An arginine on a strand of a bacterial ester cyclase lies at the heart of the site explored here, with an aspartate-bearing loop nearby, a helix to one side and a patch of small nonpolar residues to the other. The binder is a nanobody, changed by one or two replacements at a time. All the structures and binding outcomes that follow come from computation, and none has been measured.

Target sequence: MTDARTVIDAHIDAFNTREPANEPWSSDAELIAPGGSFAGRDQVLGFLSVFQGAFPDGRLSVHSYVIDAEHASVEGVFAGVHDGVLQSPQGAVDPTGRSVTFRWSATYGVRGSELVSEHLYFDQLDFLGQLGLLPG

Starting nanobody: ELQLVESGGGLVQAGGSLTVSCAASGDTGNIYWMGWSRQAPGKERELVAEILRRGIIIYADTVKGRFTISRDNAKNTLYLQMNSLKPEDTAMYYCAADTRLSDGKFKRHWGQGTQVTVSG

Computed backbone of the complex, before any changes:
């Protein structure tokens, strides 16, 4: 039986190595993030690619896990330099060259060796502020 | 091929200090990330500290304030200075690096590890 930590670590490794074929997302996966929901594996991968595109050296790291039989909650950090275009619902943002480091947390639903859901939380005000994208 | 070799592990008493190092050799020009992870017996591997190409440094909460990561680019050597060591820091310490490939992907490389044992 594949435990939830192994599945989450496979996702983190696939994200960091830019290997979407290795992502454990199910075909019916759901991701809920600040500002949007994404249904199905392709939309989930699309969401993840926004960060990978905007931050070509961007990395996820997990610092703590709380694991239940069907669920896991994690706390982690995303860090990188804004050297690519950031595609957002409000339009594309050209590279700012600024660094970001922000904490995130997520609750994952796991089914067998697959991720079936992610509920992702991070401080968007902090993120945008680090990029210099807030008024004032 | 990139190769990573850790050294400097050993036995140290609680409250003591130890520095481990990781020498990178081979195809070192494409290293974008380096870091330290550790694995205690019967536990999962966990991140300790990492340094990104642009100098961003991240520490696990359990070591922040006690451990310092640094990199000597001229020697392609990564260091982890560990102060105020506790028995729970006992683990095999692994060096890791990601190299950027021409298609924009990254390949992860691991060293064989160096044992740190904190007594007391």
């Amino acid at each position: 039986m594949t435990d939830a930590r192994t599945v989450i670590d496979a996702h983190i490794d696939a994200f960091n190595t830019r290997e979407p074929a290795n992502e454990p997302w199910s075909s019916d996966a759901e991701l809920i993030a600040p500002g949007g929901s994404f249904a199905g594996r392709d939309q989930v991968l699309g969401f993840l690619s926004v960060f990978q595109g905007a931050f070509p050296d961007g990395r996820l790291s997990v610092h703590s896990y709380v694991i239940d039989a069907e669920h896991a909650s994690v706390e982690g950090v995303f860090a990188g330099v804004h050297d690519g275009v950031l595609q957002s619902p409000q339009g594309a943002v050209d590279p700012t060259g600024r660094s970001v480091t922000f904490r995130w947390s997520a609750t994952y639903g796991v089914r067998g060796s697959e991720l079936v859901s992610e509920h992702l939380y991070f401080d968007q005000l902090d993120f945008l502020g680090q990029l210099g994208l807030l008024p004032g | 091929e990139l190769q990573l070799v850790e050294s400097g592990g050993g036995l140290v008493q609680a409250g003591g200090s130890l520095t481990v190092s990781c020498a990178a050799s081979g195809d070192t020009g494409n290293i974008y990330w380096m870091g330290w992870s550790r694995q205690a017996p019967g536990k999962e591997r966990e991140l300790v500290a990492e340094i990104l190409r642009r100098g961003i440094i991240i520490y696990a909460d359990t070591v922040k304030g006690r451990f310092t990561i640094s990199r000597d680019n001229a020697k392609n050597t990564l260091y982890l200075q560990m102060n105020s060591l506790k028995p729970e820091d006992t683990a095999m310490y692994y060096c890791a690096a990601d190299t950027r490939l021409s298609d924009g992907k990254f390949k992860r490389h691991w060293g064989q590890g160096t044992q740190v044992t904190v007594s007391g």

Numbering runs sequentially along each chain, without an antibody scheme. That central arginine is the target's Arg59. In the starting model, the nanobody's Trp33 and Leu52 rest against it, Glu50 and Asp98 form salt bridges with it, and Arg108 brings a like charge close. Each mutant is made from, and compared with, the best design so far, called the working design.

## Mutant 1: R100F

Replacing Arg100 in CDR3 with phenylalanine makes the modelled interaction far weaker. The arginine only grazes the target's Pro56, yet the mutant cannot be placed on the target with confidence. So faint a contact does not explain so large a loss, though the missing charge or the new ring may matter.

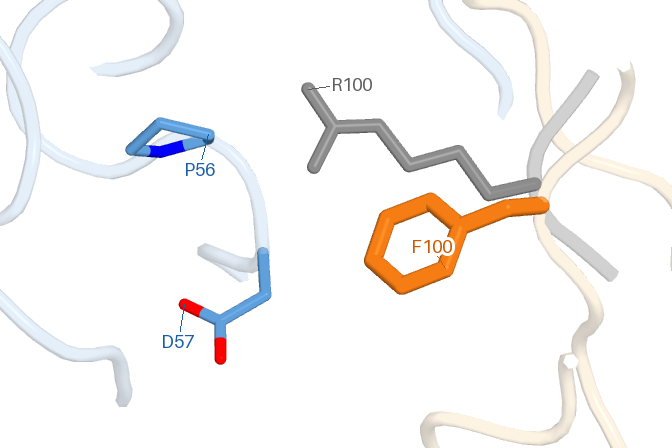
R100F near the target's Pro56 and Asp57, with the old side chain gray, the new one orange and target residues blue. These views use one predicted model apiece and draw its polar contacts as dashes; the description keeps to bonds found in a majority of the models.

## Mutant 2: G104D

With G104D, also in CDR3, the nanobody ranks worse. Aspartate might be expected to pair with the target's Arg18, but it merely brushes that residue, as glycine does. The binder's Lys105 also stops packing against Arg18, and its Leu52 leaves the target's Arg59. Perhaps the loop depends on glycine's backbone freedom.

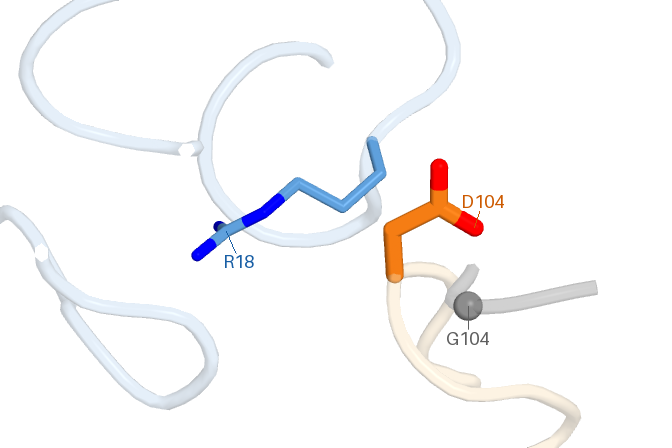
G104D beside the target's Arg18.

## Mutant 3: D98W

D98W puts a large aromatic residue into CDR3, and predicted binding is improved. The salt bridge to the target's Arg59 gives way to a ring that lies against Arg59 and the helix residues Asn16 and Thr17. The binder's Arg108 trades its proximity to Arg59 for a salt bridge with the target's Asp13, while the binder's Trp33 gains contact with the target's Asp57.

Added nonpolar contact and reduced repulsion plausibly outweigh the lost ion pair. D98W enters the working design.

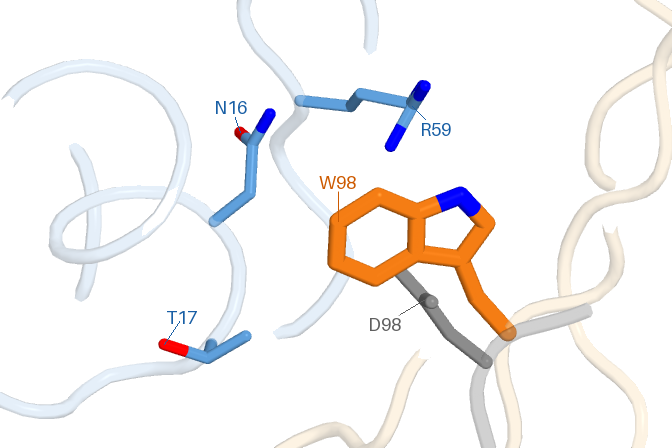
D98W with the target's Asn16, Thr17 and Arg59.

## Mutant 4: K107T

The CDR3 replacement K107T leaves predicted binding essentially unchanged. Neither lysine nor threonine holds a steady contact with the target. Over in CDR2, Arg53 loses salt bridges to the target's Asp57 and Asp83, and Arg54 loses a hydrogen bond to the target's Gly97 backbone, suggesting that these polar links contribute little overall. Lys107 stays.

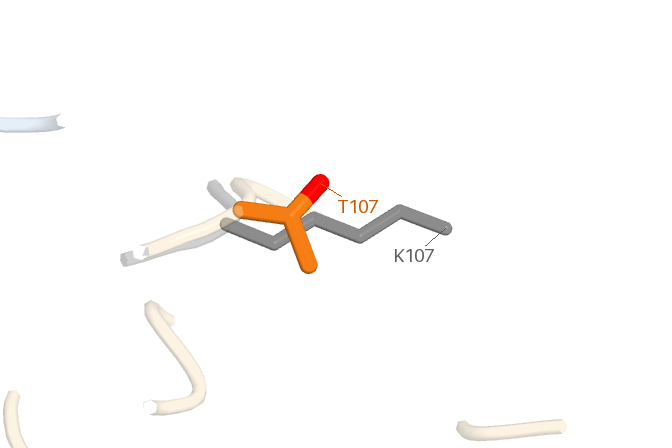
K107T, with no target residue close enough to draw.

## Mutant 5: R53F and F106L

Combining R53F in CDR2 with F106L in CDR3 has a strongly negative predicted effect. In the working design, Arg53 pairs with the target's Asp57 and Asp83, while Phe106 leans on the target's Arg18 and bonds backbone to backbone with its Thr17. The mutant yields no reliable bound arrangement. Losing a charge beside acidic residues could be responsible, as could losing a flat ring against arginine, and the pair cannot be separated here.

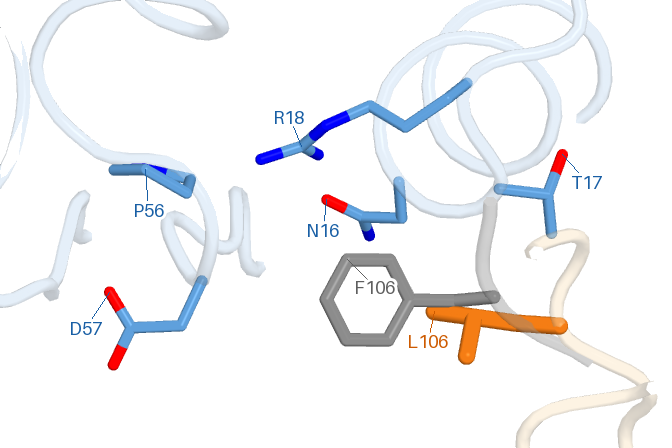
F106L among the target's Asn16, Thr17, Arg18, Pro56 and Asp57.

## Mutant 6: R100N and R108H

A mutant carrying R100N and R108H underperforms in silico. Asn100 gives up the light touch on the target's Pro56, and His108 only skims the target's Asp13 and Arg59, without the salt bridge to Asp13. Both replacements take reach and positive charge from CDR3, which may be costly near acidic target residues, but this mutant alone cannot assign the loss.

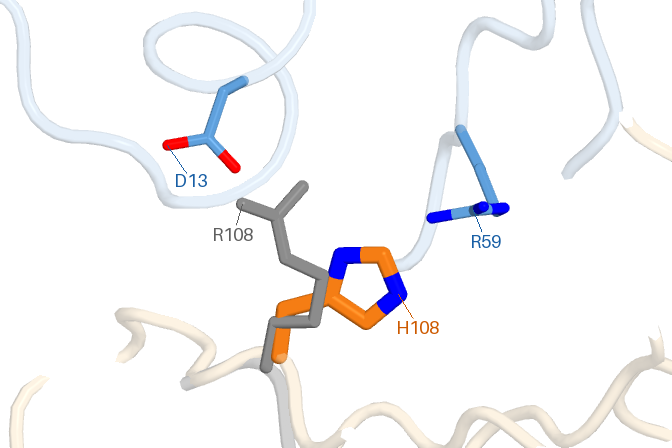
R108H near the target's Asp13 and Arg59.

## Mutant 7: Y32R and G55D

When Y32R in CDR1 is paired with G55D in CDR2, the modelled interaction gets stronger. Like the tyrosine, Arg32 packs against the target's Asp57, but it adds a salt bridge, and the binder's Arg100 now pairs with Asp57 too. The binder's Trp33 reaches the target's Asn16, while its Glu50 loses a hydrogen bond to the target's Ser61.

Position 55 has no lasting target contact before or after. Charge pairing around Asp57 is therefore the likelier explanation, although neither replacement is tested alone. Both are carried forward.

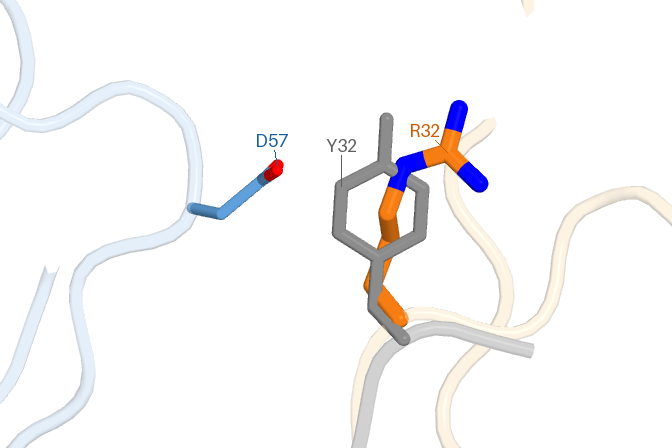
Y32R next to the target's Asp57.

## Mutant 8: R32W and R54H

R32W and R54H together rank about level with the working design. Trp32 still lies against the target's Asp57 but cannot form a salt bridge. In CDR2, His54 stays on the target's Val81 and hydrogen-bonds to Asp57 instead of the Gly97 backbone. Elsewhere, the binder's Arg53 loses its salt bridges and its Glu50 regains the bond to the target's Ser61. Gains and losses may cancel, and neither replacement is kept.

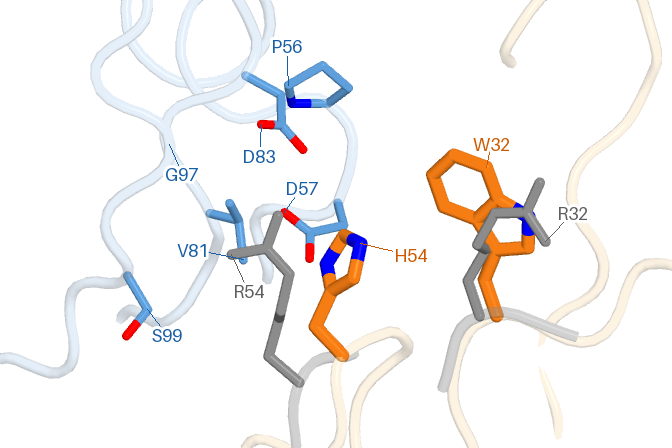
R32W and R54H with target residues including Asp57, Val81 and Gly97.

## Mutant 9: E50Q and W98L

The predicted effect of E50Q in CDR2 plus W98L in CDR3 is roughly neutral. Gln50 exchanges the salt bridge with the target's Arg59 for a hydrogen bond to nearby Ser61. The smaller Leu98 scarcely reaches the target's Asn16, Thr17 and Arg59, and the binder's Trp33 lets go of the target's Asn16 and Asp57. The contacts do not explain why these losses are tolerated. Glu50 and Trp98 remain.

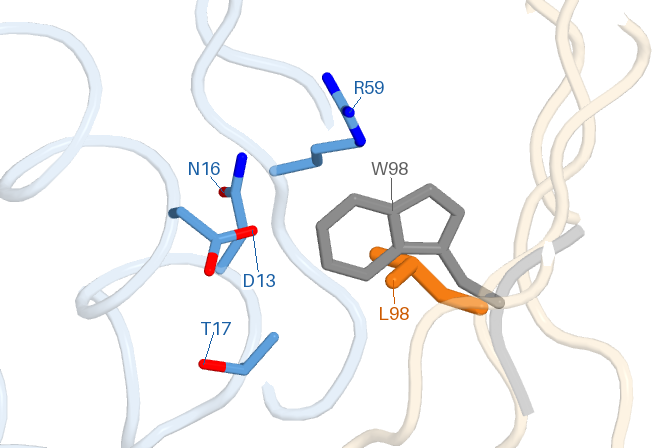
W98L with the target's Asp13, Asn16, Thr17 and Arg59.

## Mutant 10: R54H and I56H

Predicted binding is reduced by R54H and I56H, both in CDR2. His54 keeps contact with the target's Val81 but loses the bond to its Gly97. Ile56 covers the target's Gly80 and Ser99, whereas His56 hydrogen-bonds to its Thr101. The binder's Ile58, Leu47 and Glu44 also lose packing against the target's Ala79, His63 and Arg5, respectively.

Since R54H also appears in the neutral mutant 8, suspicion falls on His56, whose polar ring may fit these strands less snugly than isoleucine.

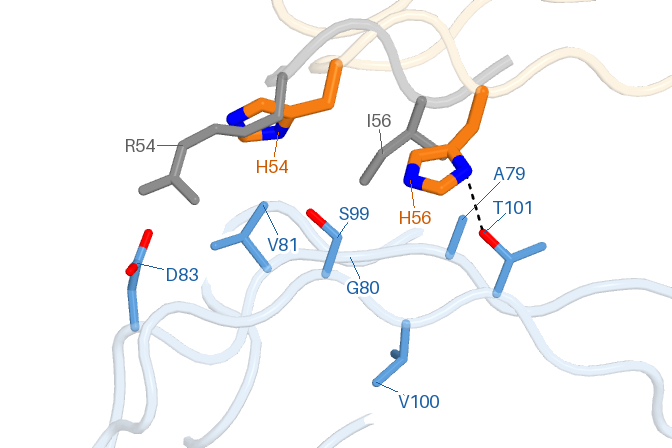
R54H and I56H near target residues including Gly80, Val81, Ser99 and Thr101.

## Mutant 11: G104Y and F106Y

G104Y and F106Y bring tyrosines into CDR3, and the mutant ranks far worse. Tyr104 settles on the target's Pro56. Tyr106 retains the backbone bond to the target's Thr17 and adds hydrogen bonds to its Asp57 and Pro56 backbone.

However, the binder's Arg32 and Arg53 stop packing against Asp57, and its Arg100 loses the salt bridge there. The tyrosines may crowd out better partners, a reminder that new hydrogen bonds must be weighed against whatever they displace.

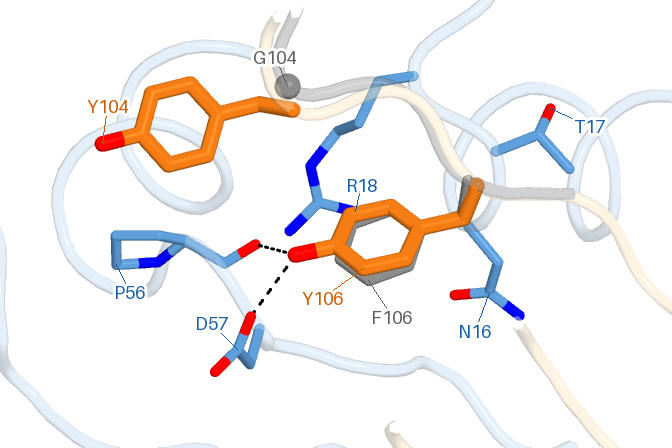
G104Y and F106Y with target residues including Thr17, Arg18, Pro56 and Asp57.

## Mutant 12: R108S

Shortening a CDR3 side chain through R108S makes little difference in silico. Serine makes no steady target contact, so the salt bridge to the target's Asp13 disappears, and the binder's Trp98 no longer touches the target's Asn16 and Thr17. These helix contacts seem dispensable, and the ion pair may barely repay the cost of shedding water. The working design keeps Arg108.

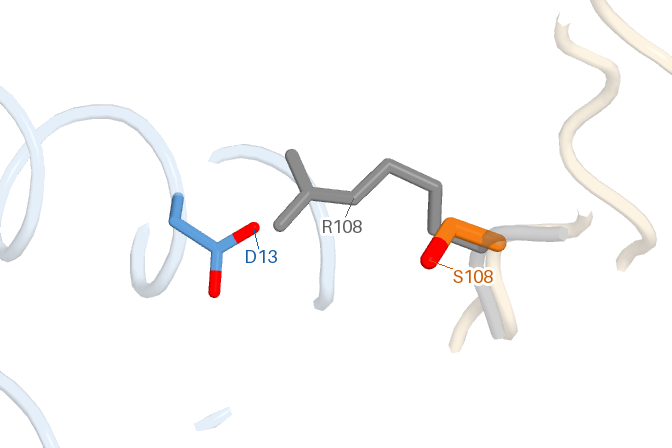
R108S beside the target's Asp13.

## Mutant 13: R54G

R54G removes a CDR2 side chain altogether, and the modelled interaction holds steady. Arg54 lies against the target's Val81 and bonds to its Gly97 backbone, whereas glycine retains only a trace of the Val81 contact. This single replacement suggests that the arginine adds little, but it offers no gain and is set aside.

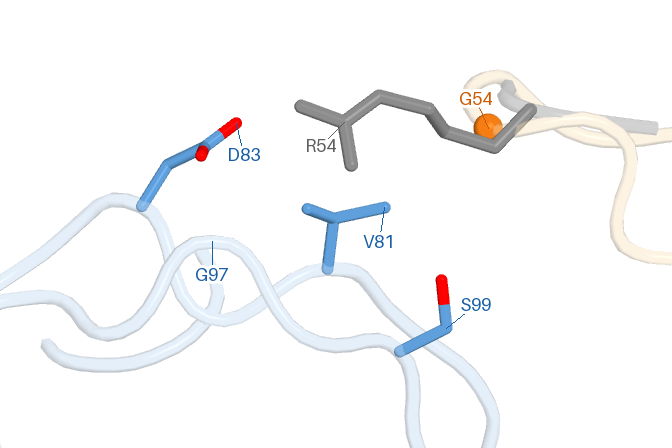
R54G with the target's Val81, Asp83, Gly97 and Ser99.

## Mutant 14: L52F

The CDR2 mutant L52F outperforms the working design in silico. Leucine sits on the target's Ala79, while the larger phenylalanine spans its Asp57 and Val81. The binder's Trp33 takes over Ala79 and stops packing on the target's Asn16 and Asp57, and the binder's Arg53 also eases off Asp57. The two aromatic rings probably cover this partly nonpolar surface more fully. L52F is retained.

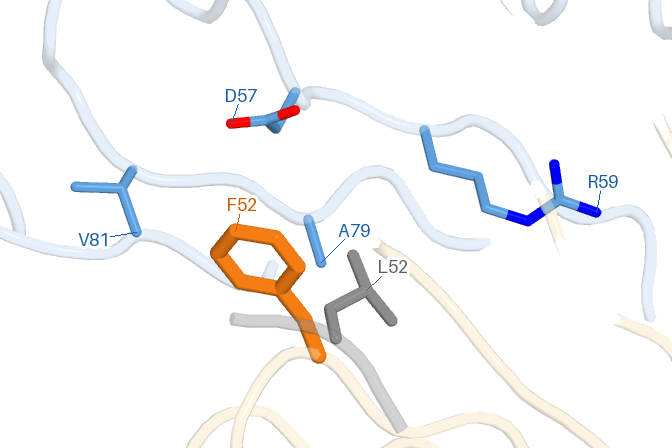
L52F among the target's Asp57, Arg59, Ala79 and Val81.

## Mutant 15: R108H

Tested by itself, R108H leaves the ranking about where it is. Histidine loses the salt bridge to the target's Asp13, while the binder's Trp98 picks up contact with the target's Asn16 and Thr17. This agrees with R108S and points toward R100N as the costly half of mutant 6, though the surrounding design has since changed. Arg108 stays in place.

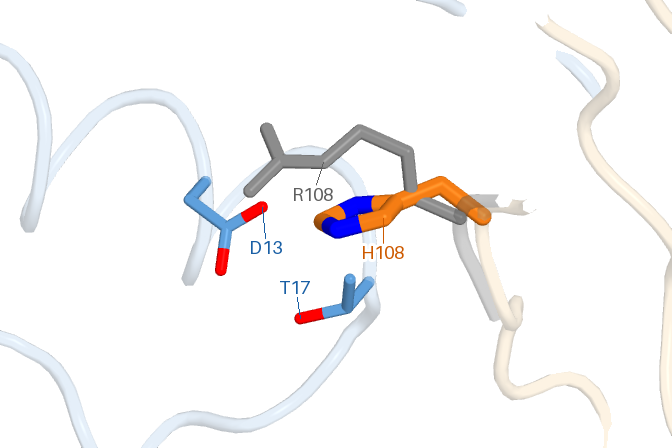
R108H near the target's Asp13 and Thr17.

## Mutant 16: W33Y

With W33Y in CDR1, the modelled interaction gets weaker. Trp33 hydrogen-bonds to the target's Asp57 backbone and covers its Arg59 and Ala79. Tyrosine keeps that bond and the Arg59 contact, and even bonds to the target's Gly58 backbone, but it leaves Ala79. The binder's Phe52 shifts onto Arg59 and Ala79, away from the target's Asp57 and Val81. Tryptophan's broader ring seems to support the better packing arrangement, and it is kept.

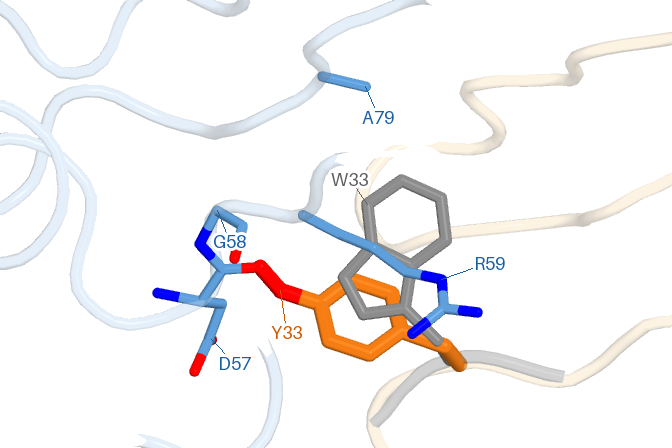
W33Y with the target's Asp57, Gly58, Arg59 and Ala79.

## Mutant 17: F106N

F106N swaps a CDR3 ring for a small amide, and the predicted effect is negative. Asn106 preserves the backbone bond to the target's Thr17, packs against that residue and adds a bond to the Asn16 backbone beside it. What it lacks is phenylalanine's contact with the target's Arg18 and Asp57. A ring bridging those loops appears to be worth more than the extra hydrogen bond, so Phe106 remains.

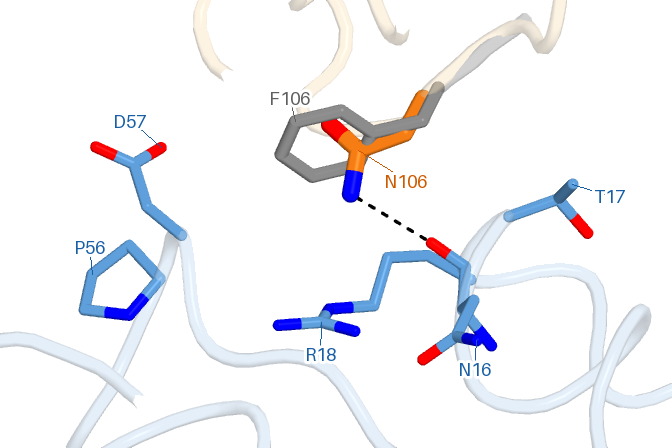
F106N among the target's Asn16, Thr17, Arg18, Pro56 and Asp57.

## The resulting design

The best design overall is mutant 14, which carries Y32R, L52F, G55D and D98W. It ranks far better than the starting nanobody, and its interface is predicted with confidence.

Final sequence: ELQLVESGGGLVQAGGSLTVSCAASGDTGNIRWMGWSRQAPGKERELVAEIFRRDIIIYADTVKGRFTISRDNAKNTLYLQMNSLKPEDTAMYYCAAWTRLSDGKFKRHWGQGTQVTVSG

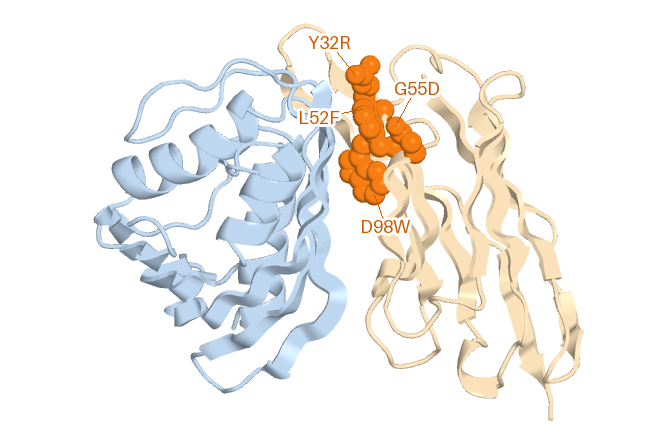
The final complex, with the target pale blue, the binder pale orange and side chains that differ from the start as orange spheres.

## What this target wants

The predictions favor an aromatic core around the target's Arg59, Ala79 and Val81, supplied by the binder's Trp33, Phe52 and Trp98. At position 98, tryptophan ranks above aspartate, though leucine is tolerated alongside E50Q. The binder's Phe106 extends the packing to the target's Arg18, and a nonpolar Ile56 appears to suit the strands beside the core.

They also favor positive charge around the target's Asp57, from the binder's Arg100 and Arg32. The case is firmer for Arg100, since tryptophan at 32 is tolerated together with R54H. Binder positions 54, 107 and 108 accept smaller, uncharged residues with little predicted change.

The replacements to avoid are those that shrink the rings at binder positions 33 and 106 or remove Arg100, and probably those that put a side chain on Gly104. Above all, the models disfavor gaining a hydrogen bond at the expense of aromatic packing or the charge pairing around the target's Asp57.